# Reshaping a minibinder for a ribonuclease H1-like protein

A tyrosine sits in a loop of the ribonuclease H1-like protein from Sitodiplosis mosellana, offering a ring to lean on and a hydroxyl for hydrogen bonding. Our starting design, an 83-residue minibinder, lays two helices across this tyrosine and the surrounding surface. All structures and binding effects here are computed, so however plausible they seem, none is a measurement.

Target sequence: MGDWYWEDEGFIVDNDGYVNVWVDGSCLRNGQPGARAGYGVVYDYDHYMNVSAPVKGRATNNAGEIQAATRAIRDCGRTGIEKLRINTDSDFLRASVCDRLPRWERNGFRKVNGDPLANQRDFMELSRALEYNSHMDIEFYHVPAHAGDEYNEEADRLAKEGAMQYRPRYN

Starting binder: MKSKEEKIEEIEELIDEIEENIKQLKNAIKYAEKLIEKIEENPNDKEVWKKFIKQMAAIAGWMEDTLELLKKLMKEVEEILEE

A model of the two together, with the target as the first chain:
């Protein structure tokens, strides 16, 4: 089975060869009982690889942000994309990946006090996806929230749709 | 040792993951059908045939992921039965 992929068909590709994806998380009733979270992944309107899914684990917006990025990396790696630009309105996601992840990989994804990070499992999965696809050149690019970027708005819409699929947790 | 409720939550999450992979597979197959339509219009276009082959390889990869999730689910159920 080969690694043959359609890099340019239906994808939005920059002049420097990066395939663009827009990711977003959403959490309904955030911080309240019955919170429901989801995530969205958008390559273009109606692209077959677009994703709208419930968050796995505890329902938080940050979990959605991380899981969306992880999903994008895994799916793109499978299709043979080698240069990926992940567009996110989440400073949390970008700072976590760009500034904090190497330290977390060394310390088992823990806070300074030794307790597990709030999103420990999510960051472990993201780290694994990055490591598995280490040949990919992946950039995280910040887009301002609600600033009229139509693809970021579509990712937000899919994230909310995904949150509606979330199963209640037994806690 | 995980509680029975924690194991049930993990099973539900695995079912959700399997459902999501099935959605991806359905979409990928639908796209493969569109590629067949393009082939019918221009059967000598080697680029469309190459895209179709790549699509089949991607579908196979998503199927393998789904099977692995099912194996995980079966293992979790087996652990509950052994309590």
């Amino acid at each position: 089975m080969g690694d043959w992929y359609w890099e340019d068909e239906g994808f939005i590709v920059d002049n420097d060869g990066y395939v663009n994806v827009w990711v977003d998380g959403s959490c309904l009733r955030n911080g309240q009982p019955g919170a429901r979270a989801g995530y969205g992944v958008v390559y273009d309107y109606d692209h077959y690889m677009n994703v709208s899914a419930p968050v796995k684990g505890r329902a938080t917006n940050n979990a959605g942000e991380i899981q969306a990025a992880t999903r994008a990396i895994r799916d793109c790696g499978r299709t043979g994309i080698e240069k990926l630009r992940i567009n996110t309105d989440s400073d949390f996601l970008r700072a976590s990946v760009c500034d904090r992840l190497p330290r977390w990989e060394r310390n088992g994804f823990r806070k300074v006090n030794g307790d597990p990070l709030a999103n420990q499992r999510d960051f472990m999965e993201l780290s694994r996806a990055l490591e598995y696809n280490s040949h990919m050149d992946i950039e995280f690019y910040h887009v301002p929230a609600h600033a009229g970027d139509e693809y970021n708005e579509e990712a937000d819409r899919l994230a909310k749709e995904g949150a509606m699929q979330y199963r209640p947790r037994y806690n | 040792m995980k509680s029975k409720e924690e194991k049930i939550e993990e099973i539900e999450e695995l079912i959700d993951e399997i459902e999501e992979n099935i959605k991806q597979l359905k979409n990928a197959i639908k796209y493969a059908e569109k590629l067949i339509e393009k082939i019918e219009e221009n059967p000598n276009d080697k680029e469309v045939w190459k895209k179709f082959i790549k699509q089949m390889a991607a579908i196979a990869g998503w199927m393998e992921d789904t099977l692995e999730l099912l194996k995980k689910l079966m293992k979790e159920v087996e652990e509950i039965l052994e309590e």

Each trial makes one or two swaps in the current lead, the best binder so far.

## E17R and E20Y

On binder helix 1, E17 forms a salt bridge with target K56, and E20 rests against target A53. What happens with E17R and E20Y together?

The pair is predicted to weaken binding and is dropped. No reliable pose emerges. Arginine may repel K56, or tyrosine may be too bulky, but their effects cannot be separated.

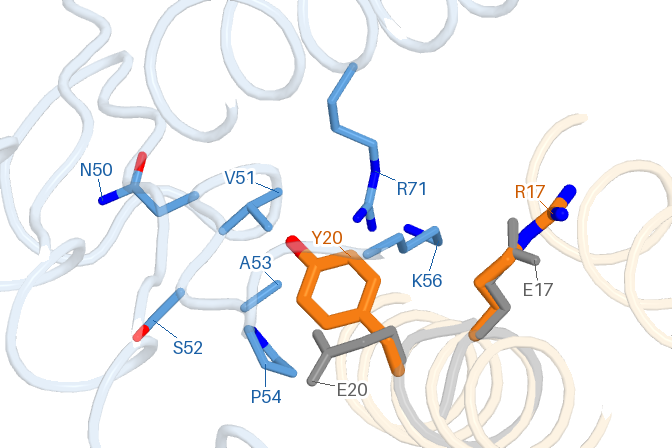
E17R and E20Y overlaid on the earlier pose near target A53 and K56, with old side chains gray, new ones orange and target residues blue. Here and below, any dashes link polar atoms that lie close in one sampled model; the description keeps to bonds found in a majority of the models.

## E9N

Binder E9, early in helix 1, pairs with target R169, touches target Y170 and hydrogen-bonds to its backbone. How does the neutral swap E9N fare?

It is predicted to strengthen binding and joins the current lead. Asparagine keeps the Y170 contacts and lies against R169, suggesting that fit matters more here than charge.

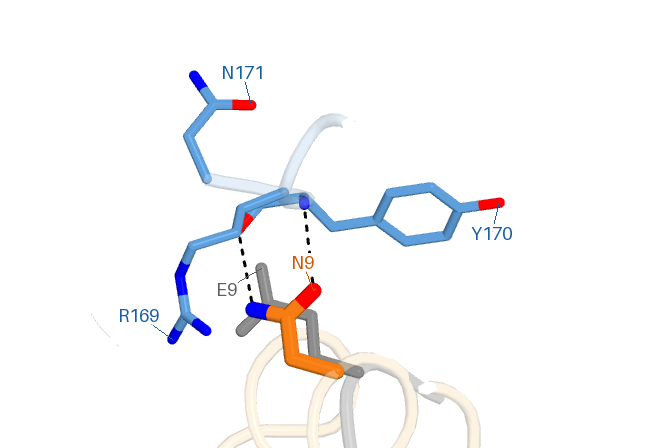
E9N beside target R169 and Y170.

## E13F

One turn along, binder E13 touches target K56, hydrogen-bonds to the backbone of target G57 and pairs with target R169. What does E13F do?

Binding is predicted to weaken sharply, so glutamate stays. The variant cannot be placed with confidence, plausibly because phenylalanine offers neither a charge nor a conventional hydrogen-bond acceptor.

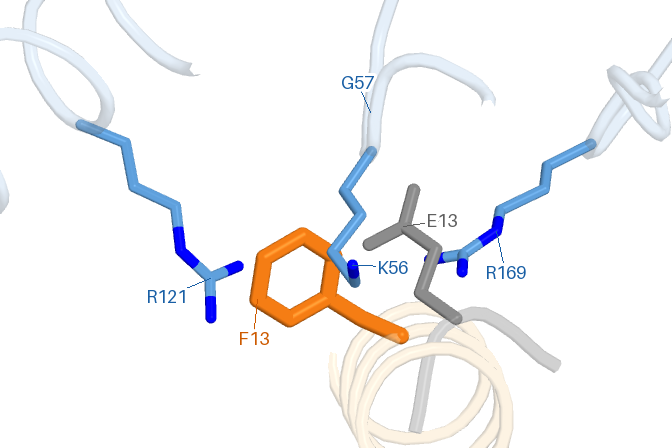
E13F among target K56, G57 and R169.

## E12I

Binder E12 leans on target R167. Does the hydrophobic swap E12I suit this part of helix 1?

The swap is predicted to strengthen binding and is kept. Isoleucine settles against target R169, probably using the hydrocarbon stretch of the arginine, although binder K51 loses a salt bridge to target D8.

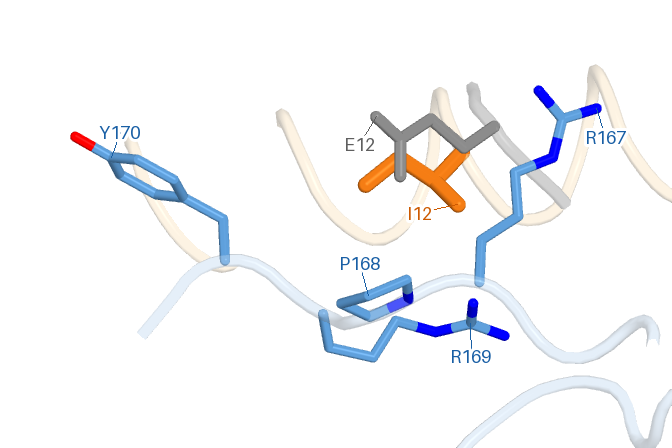
E12I along the target loop from R167 to Y170.

## I12L and A28L

Binder I12 now touches target R169, while A28, farther along helix 1, grazes target Y48. What comes of I12L with A28L?

Together they are predicted to weaken binding greatly, and neither is kept. With no dependable pose, crowding at Y48 and a poorer fit at R169 are only guesses.

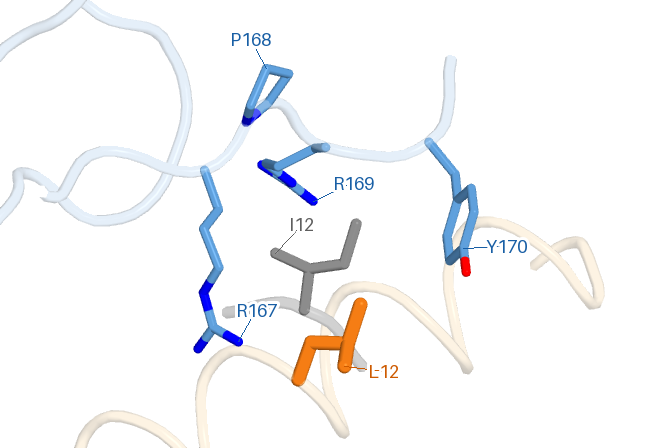
I12L near target R167 and R169.

## G61E

On binder helix 2, G61 only brushes target R78. What if G61E places an acid there?

This is predicted to weaken binding severely, so glycine remains. No trustworthy pose explains why, though a long side chain may fit poorly despite the complementary charge.

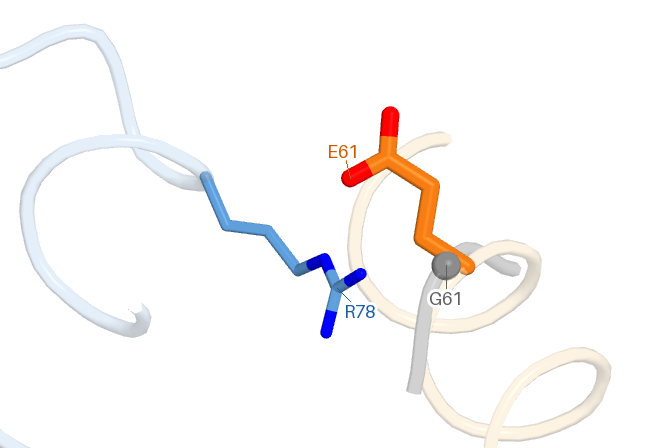
G61E overlaid on the earlier pose beside target R78.

## E13D

In the current lead, binder E13 contacts target K56 and the G57 backbone, and forms salt bridges with target R121 and R169. How does the shorter acid of E13D compare?

It is predicted to strengthen binding and is carried forward. Aspartate retains K56, G57 and R169 but gives up R121, which now lies near the like-charged binder K2. Taken with E13F, this suggests that a compact acid suits the site.

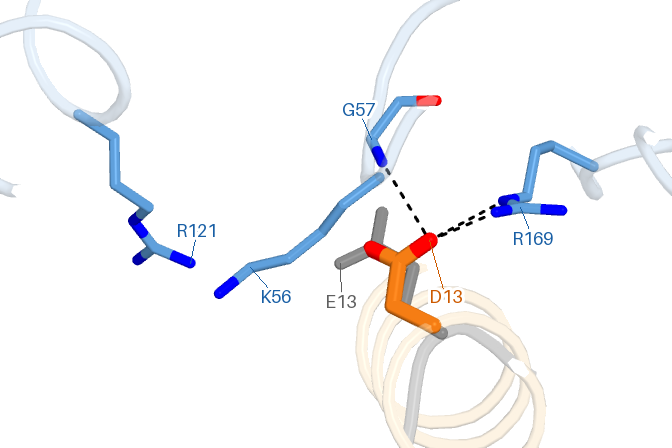
E13D with target K56, G57, R121 and R169.

## Y31K

Binder Y31, late in helix 1, rests on target Y48. What follows when Y31K trades the ring for a positive charge?

The trade is predicted to weaken binding substantially and is discarded. Lysine touches target E9 instead, while binder Q55 loses its hydrogen bond to Y48 and binder W62 leaves target T79. The ring may help organize this whole patch.

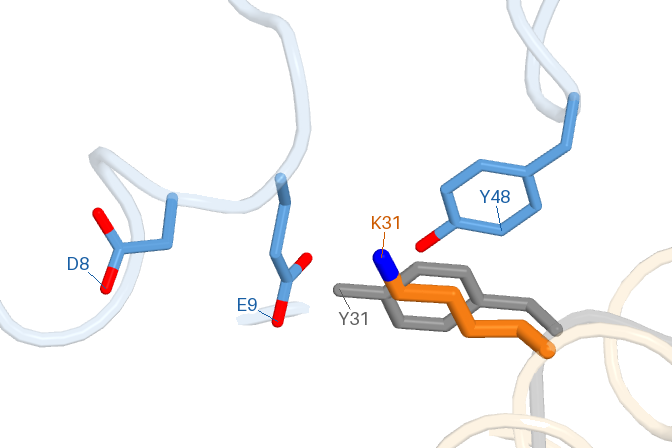
Y31K near target D8, E9 and Y48.

## A28Q

Binder A28 makes only glancing contact with target Y48. What does the longer reach of A28Q bring?

Binding is predicted to weaken, and alanine stays. Glutamine does meet Y48, and some contacts form elsewhere, but binder Q55 loses its Y48 hydrogen bond and binder W62 loses its bond to target D75 and contact with target T79. Extra bulk probably unsettles these neighbors.

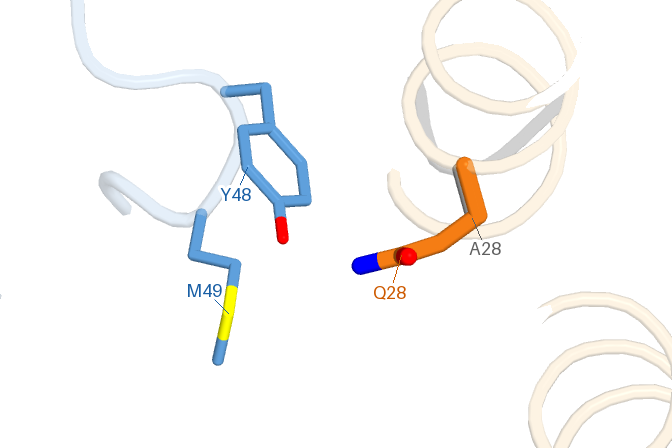
A28Q beside target Y48 and M49.

## Q24T

Midway along helix 1, binder Q24 hydrogen-bonds to target D75. Does Q24T make a difference?

Predicted binding is about the same, so the current lead stands. Threonine bonds to target R71 instead, perhaps an even exchange.

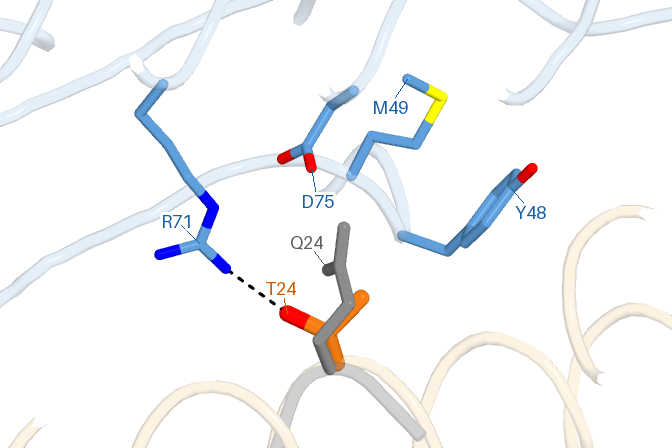
Q24T near target R71 and D75.

## E17A

Binder E17 lies against target K56 in a salt bridge. What happens when E17A trims it back?

The swap is predicted to leave binding essentially unchanged and is not adopted. Alanine makes no lasting target contact. A new salt bridge between binder E20 and target R71 may compensate, or the original may contribute little.

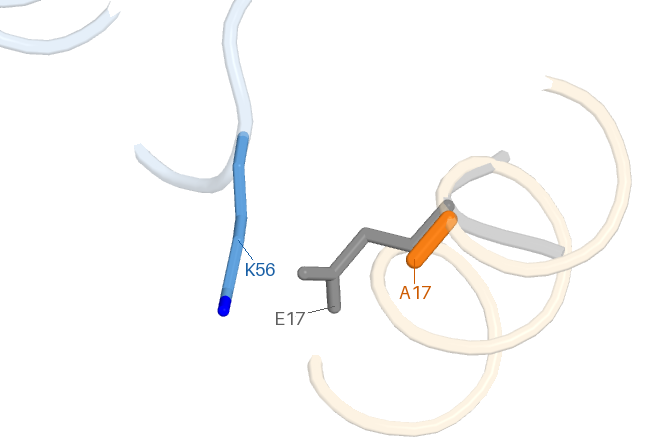
E17A beside target K56.

## N27L

Binder N27, on helix 1, sits against target Y48. How does the greasier side chain of N27L do beside that ring?

It is predicted to weaken binding markedly and is set aside. Leucine scarcely reaches Y48, and binder Q55, A58 and W62 lose interactions with target Y48, R78 and T79, respectively. Its shape may shift how helix 2 sits.

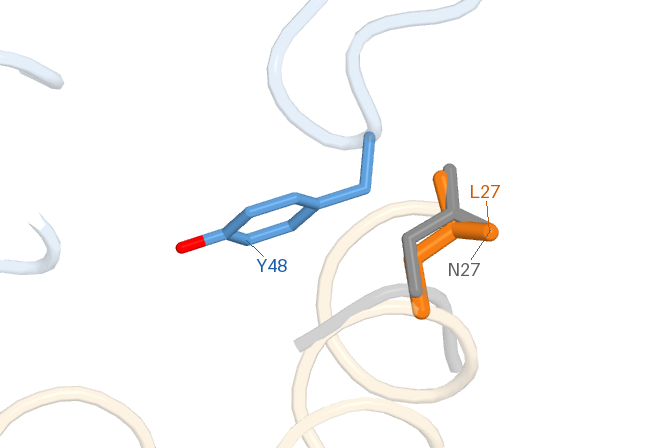
N27L next to target Y48.

## G61Q

Binder G61 still just skims target R78. What about an uncharged side chain, with G61Q?

This too is predicted to weaken binding greatly, and glycine is retained. Glutamine contacts R78, while binder A58 shifts from R78 to target T79. Since acid and amide both fare poorly, size is the likelier problem.

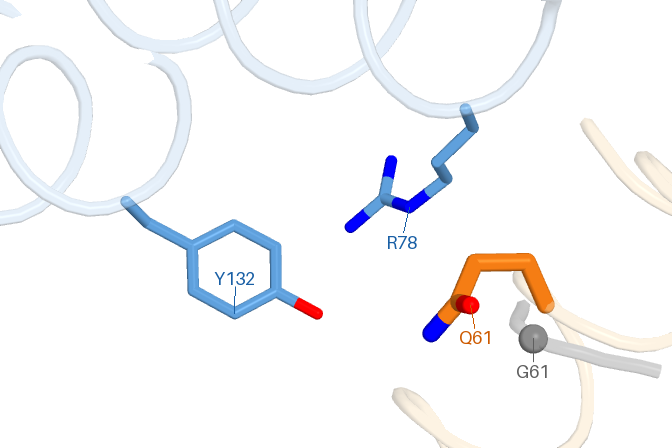
G61Q with target R78 and Y132.

## Q24T and G61E

Binder Q24 bonds to target D75, and binder G61 lies at the edge of target R78. How do Q24T and G61E behave together?

The combination is predicted to weaken binding and is dropped. Threonine bonds to target R71 and glutamate forms a salt bridge with R78, so the contacts alone do not explain the loss. It is milder than with G61E alone, but the current lead has since changed, so Q24T cannot be credited.

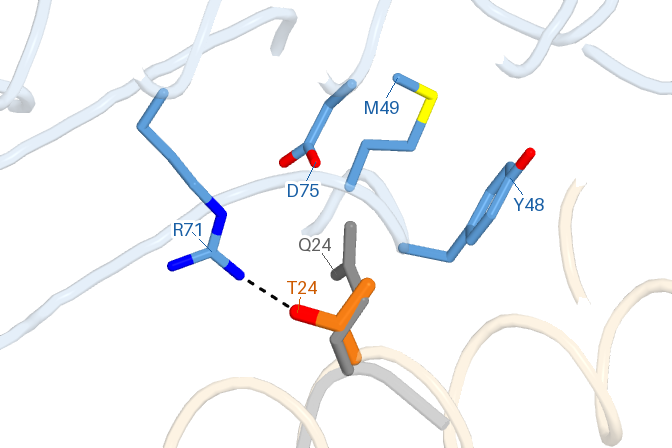
Q24T in the paired variant, near target R71 and D75.

## E20V and V48K

Binder E20 touches target A53, while binder V48, on helix 2, has no stable target partner. What do E20V and V48K do together?

They are predicted to strengthen binding, and both enter the current lead. Valine keeps the A53 contact, and the lysine finds no steady partner. Binder N21 and Q24 gain hydrogen bonds to target R71, and binder A28 settles onto target Y48. Valine may better match the nonpolar A53, but neither swap is tested alone.

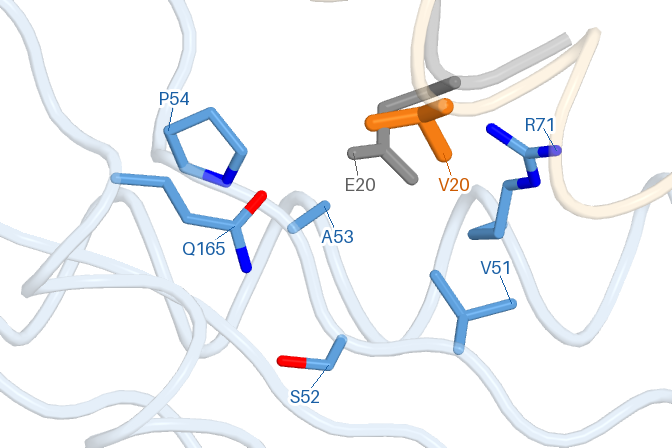
E20V near target A53, P54 and R71.

## E19Q

Binder E19, on helix 1, lightly touches target R167. Does removing its charge with E19Q matter?

Binding is predicted to hold about steady, and glutamate stays. Glutamine has no persistent target contact, suggesting a peripheral position.

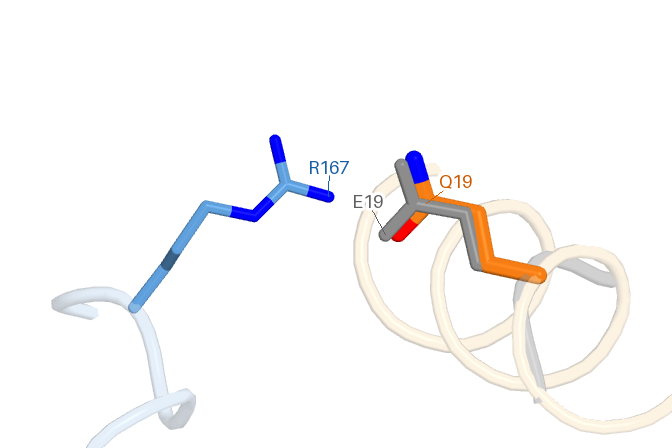
E19Q near target R167.

## E9N, E12I, E13D, E20V and V48K together

The best design carries these five swaps, which together are predicted to strengthen binding greatly over the start. Its interface is modelled with confidence.

Final binder: MKSKEEKINEIIDLIDEIEVNIKQLKNAIKYAEKLIEKIEENPNDKEKWKKFIKQMAAIAGWMEDTLELLKKLMKEVEEILEE

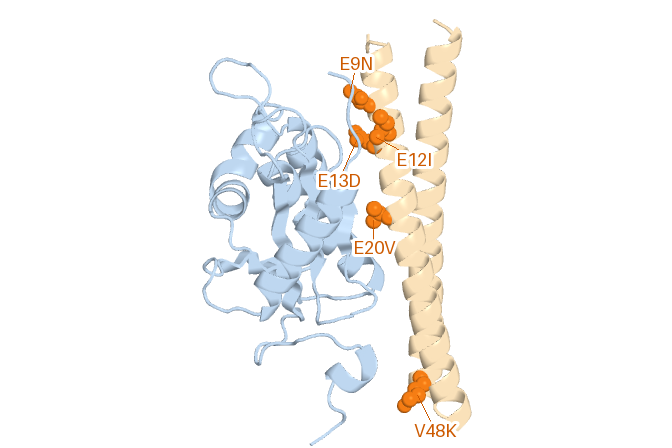
The final complex, with the target pale blue, the binder pale orange and side chains that differ from the start as orange spheres.

## What this target wants

Along the target's basic loops, the predictions favor compact side chains on the binder: asparagine at 9 for the backbone of target Y170, isoleucine at 12 against target R169, and aspartate at 13 for target G57 and R169. Binder D16 adds salt bridges to target R167 and R169. Valine at 20, favored only as a pair with V48K, covers target A53.

Around target Y48, they favor keeping binder N27, a small A28 and an aromatic Y31. Binder Q55 hydrogen-bonds to that target tyrosine, while binder W62 spans it and target D75, R78 and T79.

Binder positions 17, 19 and 24 tolerate alanine, glutamine and threonine, respectively. The predictions argue against a phenyl ring at 13, leucine at 27, lysine at 31, and added bulk at 28 or 61, even where it brings a new contact.